Client: Which surface of the target does this binder cover?

Consultant: It lies along an exposed strand and the loops around it, where hydrophobic side chains are bordered by acidic ones. The target is a HicB-like antitoxin domain-containing protein from Alphaproteobacteria, possibly just one domain of it. All the structures and outcomes here are computed predictions, untested by experiment.

Client: The target sequence is: MDKETRRYVAVIMKEPDAPYLATVPDLGAMFTLGDTAEEAKANLPDAIETYLDGMGTDGRSLPEPRSRKAVLAHIEEPVVEDYVIEIDVAPETEPSLTNRNSFRR

The starting design, a 66-residue minibinder, is: MRVFTADDVRAEAERILGEPDGSVSEYELRTLIRLSRRAAQAPDVSEEDRRFFQAAAAELYRRLQQ

Co-folded model of the target and the binder:
Amino acid sequence: MDKETRRYVAVIMKEPDAPYLATVPDLGAMFTLGDTAEEAKANLPDAIETYLDGMGTDGRSLPEPRSRKAVLAHIEEPVVEDYVIEIDVAPETEPSLTNRNSFRR
Amino acid sequence: MRVFTADDVRAEAERILGEPDGSVSEYELRTLIRLSRRAAQAPDVSEEDRRFFQAAAAELYRRLQQ
């Protein structure tokens, strides 16, 4: 479980006169927009799956995740929320989103 | 469009930068500036694409200030 799961920080940002922006900075140039934080956050799982499908098709591997502190250090916009998503990196399957499963230590 | 990749951002930036100054709303400019800056910071971006996104963000910002 632990070795086959990578944890990435997702971030939801807001600037005046702009939509909410949600992304996972370590997963490349992939973004969702929303009129509310909930909308942007709700769209992010589909964006992540689309990104992962593209990676599998292109034969690319998952990027190395950074810590929460490292990710947030480079964000100048107001952060409304940050949270952890988990991606399974099983050898025999494509990476998949597991953020909804409980994370236990 | 709710989901953007780097290719989407590049296409949109090229389209908007080909429009006359003042033909694109402030909201669209601010949105695209944000997307361009994030695309430039992506870990999988090529140096060429990074330079493009940085230049695009700067030019879009100049239009916003007009």

How do they fit together?

Consultant: The binder's R2, F4 and A6 make backbone hydrogen bonds with the target's L33, F31 and A29. Its second helix runs from the target's D17–P19 loop across F31, and the following binder loop rests near the target's G28. We compare each variant with the working design, meaning the best so far.

Client: Frankly, is R38→M, in the second helix, bad news for binding?

Consultant: No, the prediction is about neutral. Arginine packs on the target's F31 and forms a salt bridge with E77. Methionine gives up the bridge but touches M13, L21 and T23 as well as F31, so the trade may even out. We keep arginine for now.

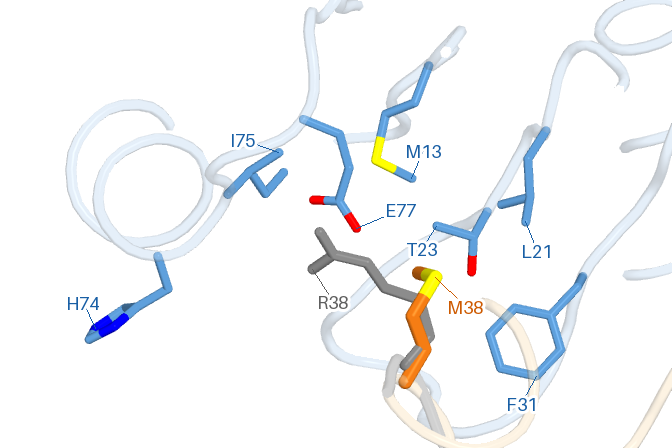
R38→M near the target's M13, L21, F31 and E77, with the old side chain gray, the new one orange and target residues blue. Only one of the repeated predictions is pictured each time, with dashes for its possible hydrogen bonds; the text counts only contacts that most of the models share.

Client: Would D44→W, in the loop after that helix, be a step backward?

Consultant: Yes, predicted binding worsens. Aspartate forms a salt bridge with the target's R60, whereas with tryptophan the binder cannot be placed reliably. A bulky, uncharged ring probably suits this spot poorly, so D44 stays.

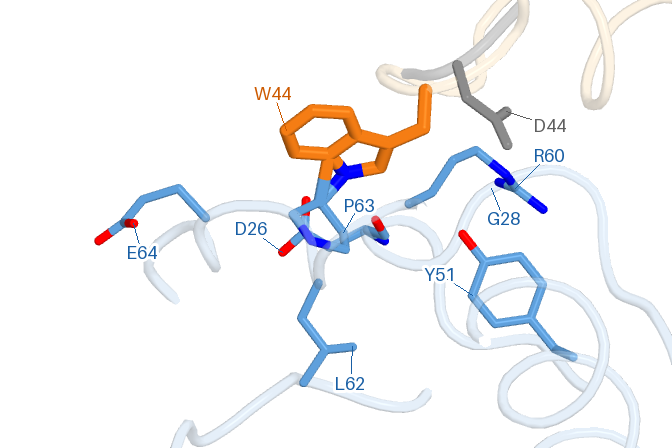
D44→W with the target's G28, Y51 and R60.

Client: Compare Y27→H, early in the second helix, with the working design. Which binds more tightly?

Consultant: The working design is predicted to. Its tyrosine lies against the target's D17, A18 and P19, and the histidine variant has no dependable pose. Aromatic rings often pack well on proline, and the smaller, more polar histidine may cover that loop less well.

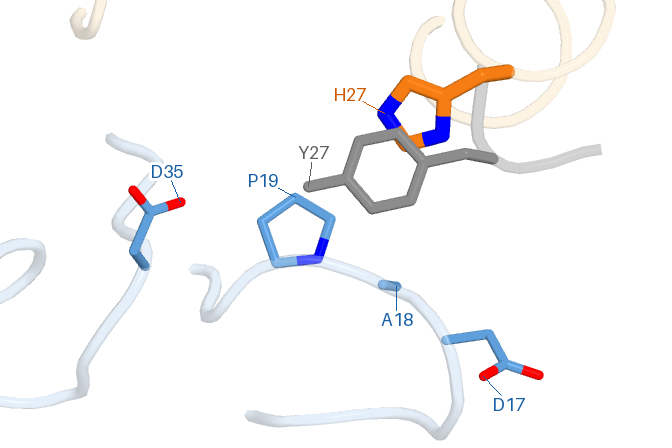
Y27→H beside the target's D17, A18 and P19.

Client: Good or bad for binding: L35→M, midway along that helix?

Consultant: Neither, as modelled. Both hydrophobic side chains pack on the target's F31, although the binder's R34 loses its salt bridge with the target's E77. Methionine seems an adequate substitute, but leucine stays.

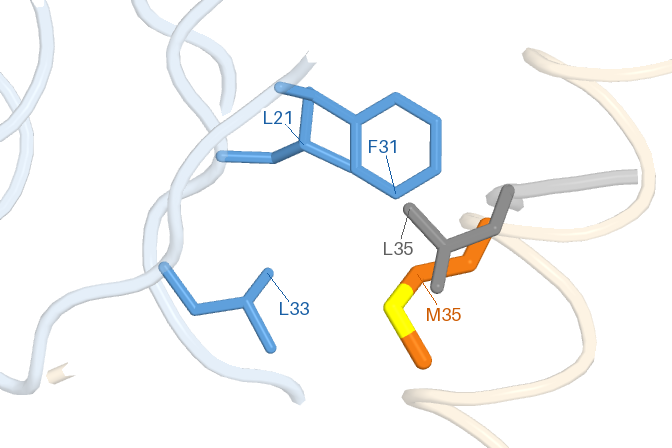
L35→M with the target's L21, F31 and L33.

Client: What happens when the binder carries V3→T in its strand?

Consultant: Predicted binding improves, and this becomes the working design. Valine touches the target's A47, while threonine touches both A47 and T32. Its branched shape still suits a strand, and its hydroxyl may suit a partly exposed edge.

Other contacts shift too, so the gain may not be local. The binder's R2 gains a salt bridge with the target's D35. The binder's D44 leaves the target's R60 to pack on G28 and hydrogen-bond to the A29 backbone.

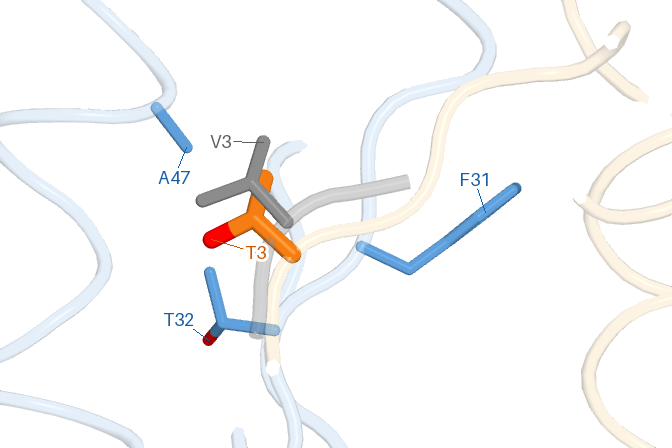
V3→T near the target's F31, T32 and A47.

Client: True or false: A42→F, in the loop after the second helix, would favor binding.

Consultant: False; it is expected to disfavor binding. Alanine sits against the target's G28 and A29, and phenylalanine leaves the binder's placement uncertain. Such a close approach probably leaves no room for a ring.

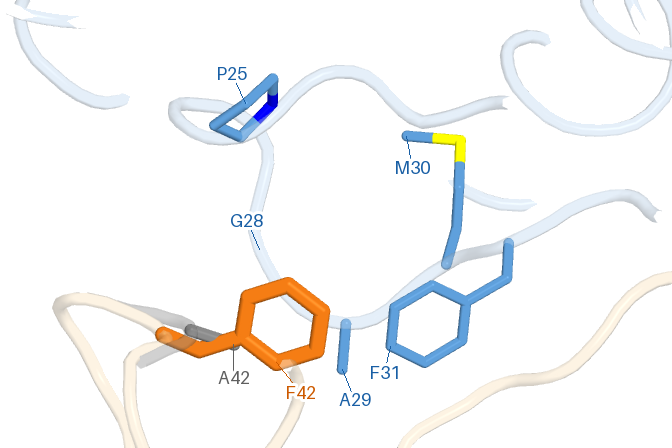
A42→F beside the target's G28, A29 and M30.

Client: Is A42→E bad news, then?

Consultant: Yes, predicted binding suffers. No trustworthy pose emerges to replace alanine's fit on the target's G28 and A29. Since an aromatic and an acidic side chain both lose, size is the likely shared problem. Alanine stays.

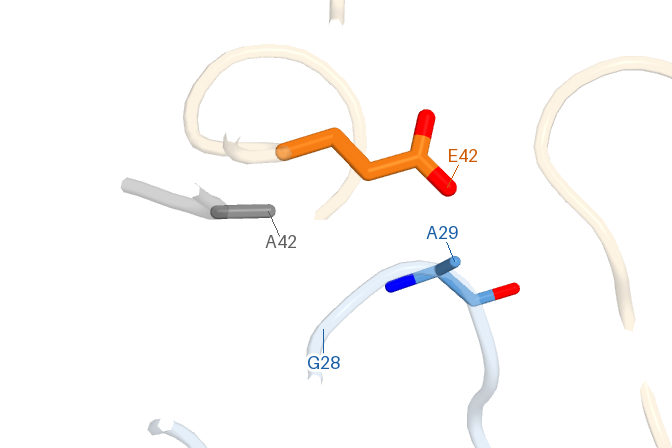
A42→E next to the target's G28 and A29.

Client: Would R38→A set the binder back?

Consultant: No, it is a predicted step forward, and we adopt it. Arginine by now touches the target's M13 and F31 and pairs with E77; alanine keeps only F31. The binder's L35 gains contact with the target's L33, while the binder's F4 loses its packing on F31.

Perhaps a short side chain lets the helix settle better, which the long methionine would not allow. The salt bridge from this position appears dispensable.

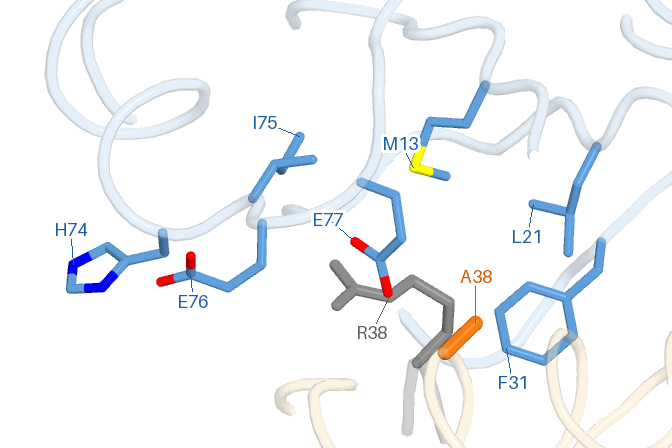
R38→A with the target's M13, F31 and E77.

Client: Which binds more tightly, the working design or a variant with A39→R, next along the helix?

Consultant: The working design, by a large predicted margin. Alanine packs directly on the target's F31, and arginine yields no credible complex. A long, charged side chain probably cannot fit between the helix and that ring.

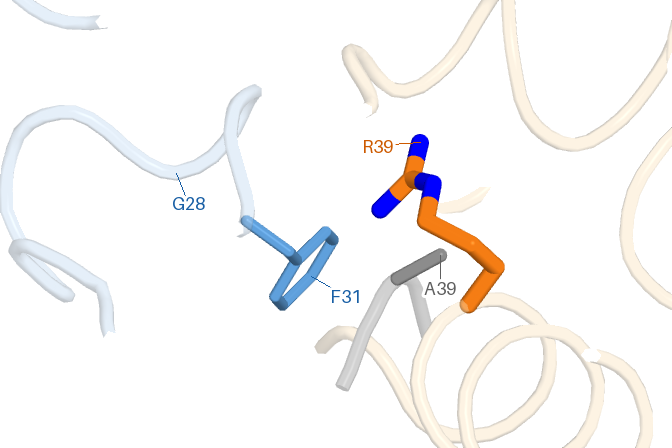
A39→R near the target's G28 and F31.

Client: Good or bad: F4→M/R34→F, in the strand and second helix respectively?

Consultant: Good, according to the prediction, and both carry forward. At binder position 4, methionine keeps the backbone hydrogen bond with the target's F31 but drops the packing on L33. At position 34, arginine touches the target's E15, L21 and E77, and phenylalanine adds M13 and K14.

A ring plausibly suits that patch of hydrophobic groups and the carbon stems of charged side chains. Neither change appears alone, though, so the credit belongs to the pair.

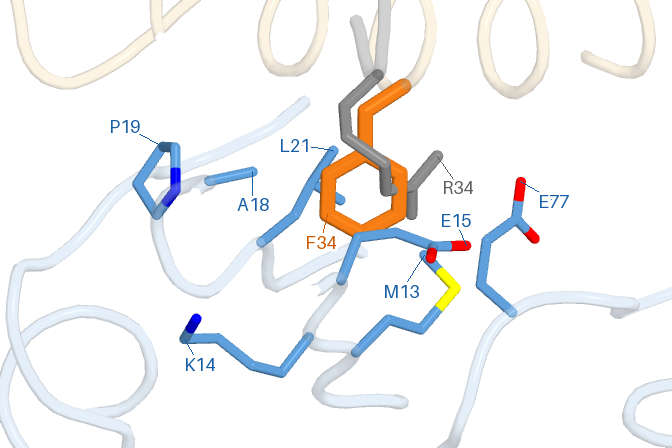
R34→F among the target's M13, K14, E15, L21 and E77.

Client: What happens with M4→R/Q41→N, in the strand and at the end of the second helix?

Consultant: Binding probably stays level in the prediction, so we take neither. Arginine retains the backbone bond with the target's F31 and adds packing on F31 and L33. Glutamine only grazes the target's H74, and asparagine has no lasting contact. Position 4 seems tolerant, perhaps because its hydrogen bond uses the backbone, although the two changes could offset each other.

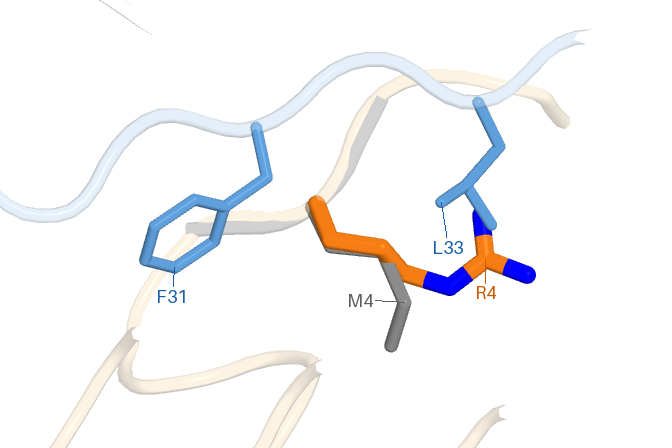
M4→R beside the target's F31 and L33.

Client: True or false: A42→Q would help binding.

Consultant: False; it is predicted to hurt. Glutamine still touches the target's G28 and A29, but its neighbors shift. The binder's P43 moves from the target's G28 to D26, and the binder's D44 loses both G28 and its hydrogen bond to A29. Even an uncharged side chain seems to displace the loop when it is this much longer than alanine.

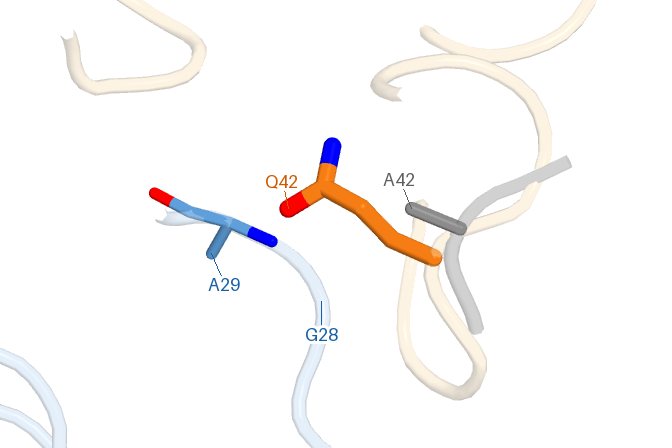
A42→Q against the target's G28 and A29.

Client: Is T31→H/L35→F, both in the second helix, bad news?

Consultant: Yes, predicted binding suffers badly. The binder's T31 rests on the target's P19, and its L35 now nestles among the target's L21, F31 and L33. With both rings in, no convincing pose remains. Crowding is plausible, but we cannot assign it to either change, and both are dropped.

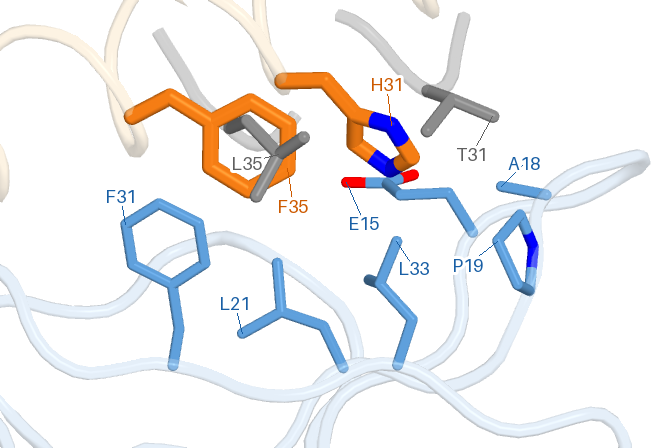
T31→H/L35→F with the target's P19, L21, F31 and L33.

Client: Would L35→W on its own be a step backward?

Consultant: Yes, a large one in the prediction. Leucine's fit among the target's L21, F31 and L33 gives way to an unresolved placement. Given that methionine is tolerated earlier, this hollow appears to accept a medium-sized aliphatic side chain but not a broad, rigid one.

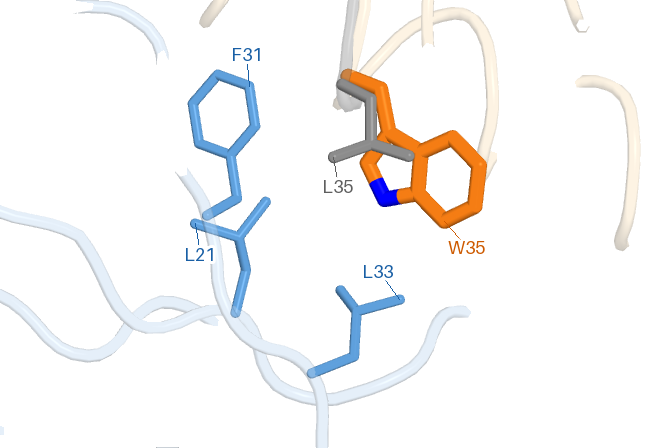
L35→W among the target's L21, F31 and L33.

Client: Between Y27→L and the working design, which is tighter?

Consultant: The working design is expected to be. Tyrosine spans the target's D17, A18 and P19, while leucine merely brushes D17. Together with the histidine result, this suggests that the loop needs tyrosine's reach and broad face.

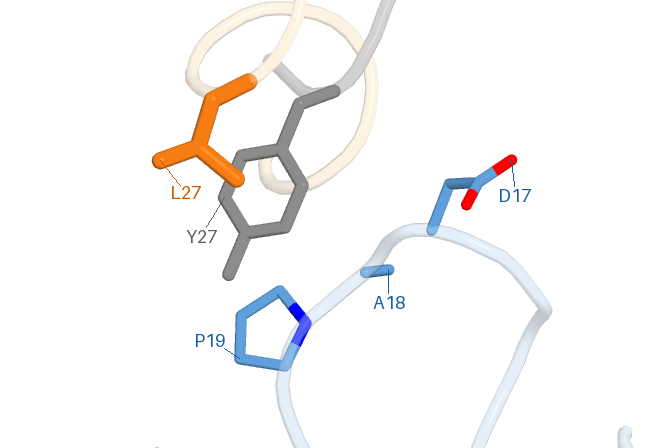
Y27→L near the target's D17, A18 and P19.

Client: Good or bad: D44→E?

Consultant: Bad, as computed. Aspartate now packs on the target's G28 and hydrogen-bonds to both Y51 and the A29 backbone. Glutamate only skims D26, G28, Y51 and P63. The binder's P43 also loses the target's G28, although the binder's Q41 gains a hydrogen bond to the target's E77. The charge is unchanged, so the extra length probably spoils the geometry. Aspartate stays.

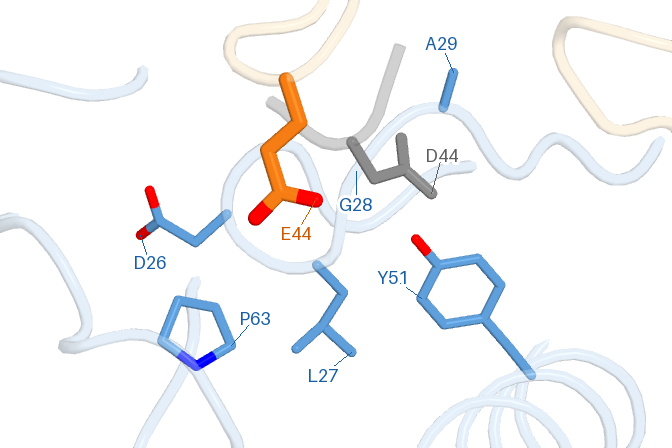
D44→E with the target's D26, G28, A29 and Y51.

Client: What does Q41→K do?

Consultant: Predicted binding improves, and lysine joins the working design. Where glutamine hardly reaches the target's H74, lysine forms a salt bridge with E77. A long, positive side chain plausibly suits this acidic rim, which asparagine does not engage.

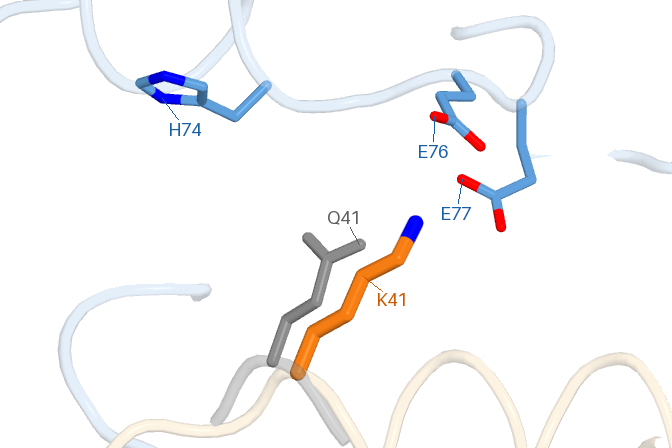
Q41→K beside the target's H74, E76 and E77.

Client: True or false: M1→S, at the binder's N-terminus, would favor binding.

Consultant: True in the prediction, and we keep it. Neither residue holds a steady contact with the target, and the binder's T3 loses its contact with the target's A47. The contacts do not explain this gain.

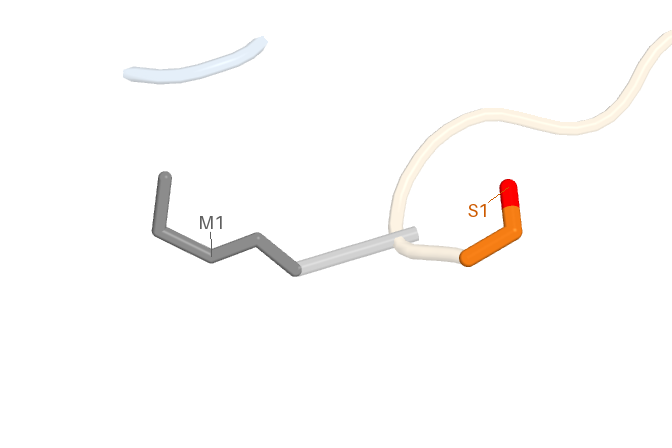
M1→S, with the old binder laid onto the new pose and no target residue close enough to draw.

Client: Which design comes out best overall?

Consultant: The one carrying M1→S/V3→T/F4→M/R34→F/R38→A/Q41→K. It is predicted to bind far better than the starting design, and its interface is modelled with confidence.

Its sequence is: SRTMTADDVRAEAERILGEPDGSVSEYELRTLIFLSRAAAKAPDVSEEDRRFFQAAAAELYRRLQQ

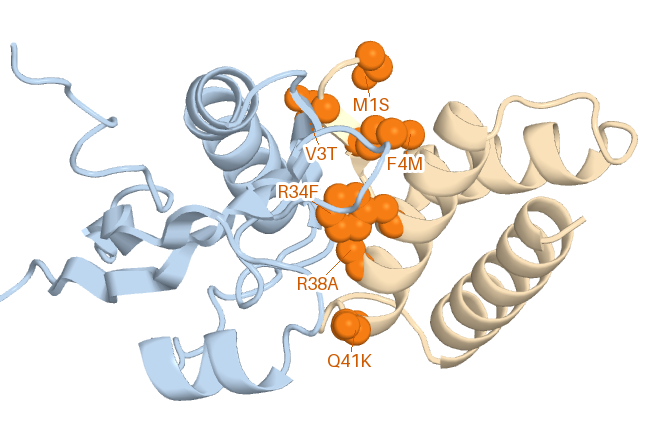
The whole final complex, with the target pale blue, the binder pale orange and the side chains that differ from the start as orange spheres.

Client: So what does this target want from a binder?

Consultant: The predictions favor backbone pairing from binder positions 2, 4 and 6, with threonine at 3 and apparent latitude in the side chain at 4. Around the target's F31, they favor binder alanines at 38 and 39 and a medium-sized aliphatic residue at 35, with V9 also packing there. Tyrosine at 27 covers the target's D17–P19 loop, alongside the binder's R30 and T31. Phenylalanine at 34 fits by the target's M13 and L21, though its support comes from a paired change.

At the rim, they favor lysine at binder position 41 for the target's E77, alanine at 42 against G28 and A29, and aspartate at 44 for the A29 backbone and Y51. They argue against bulky rings at 35, arginine at 39, larger side chains at 42 or 44, and smaller ones at 27.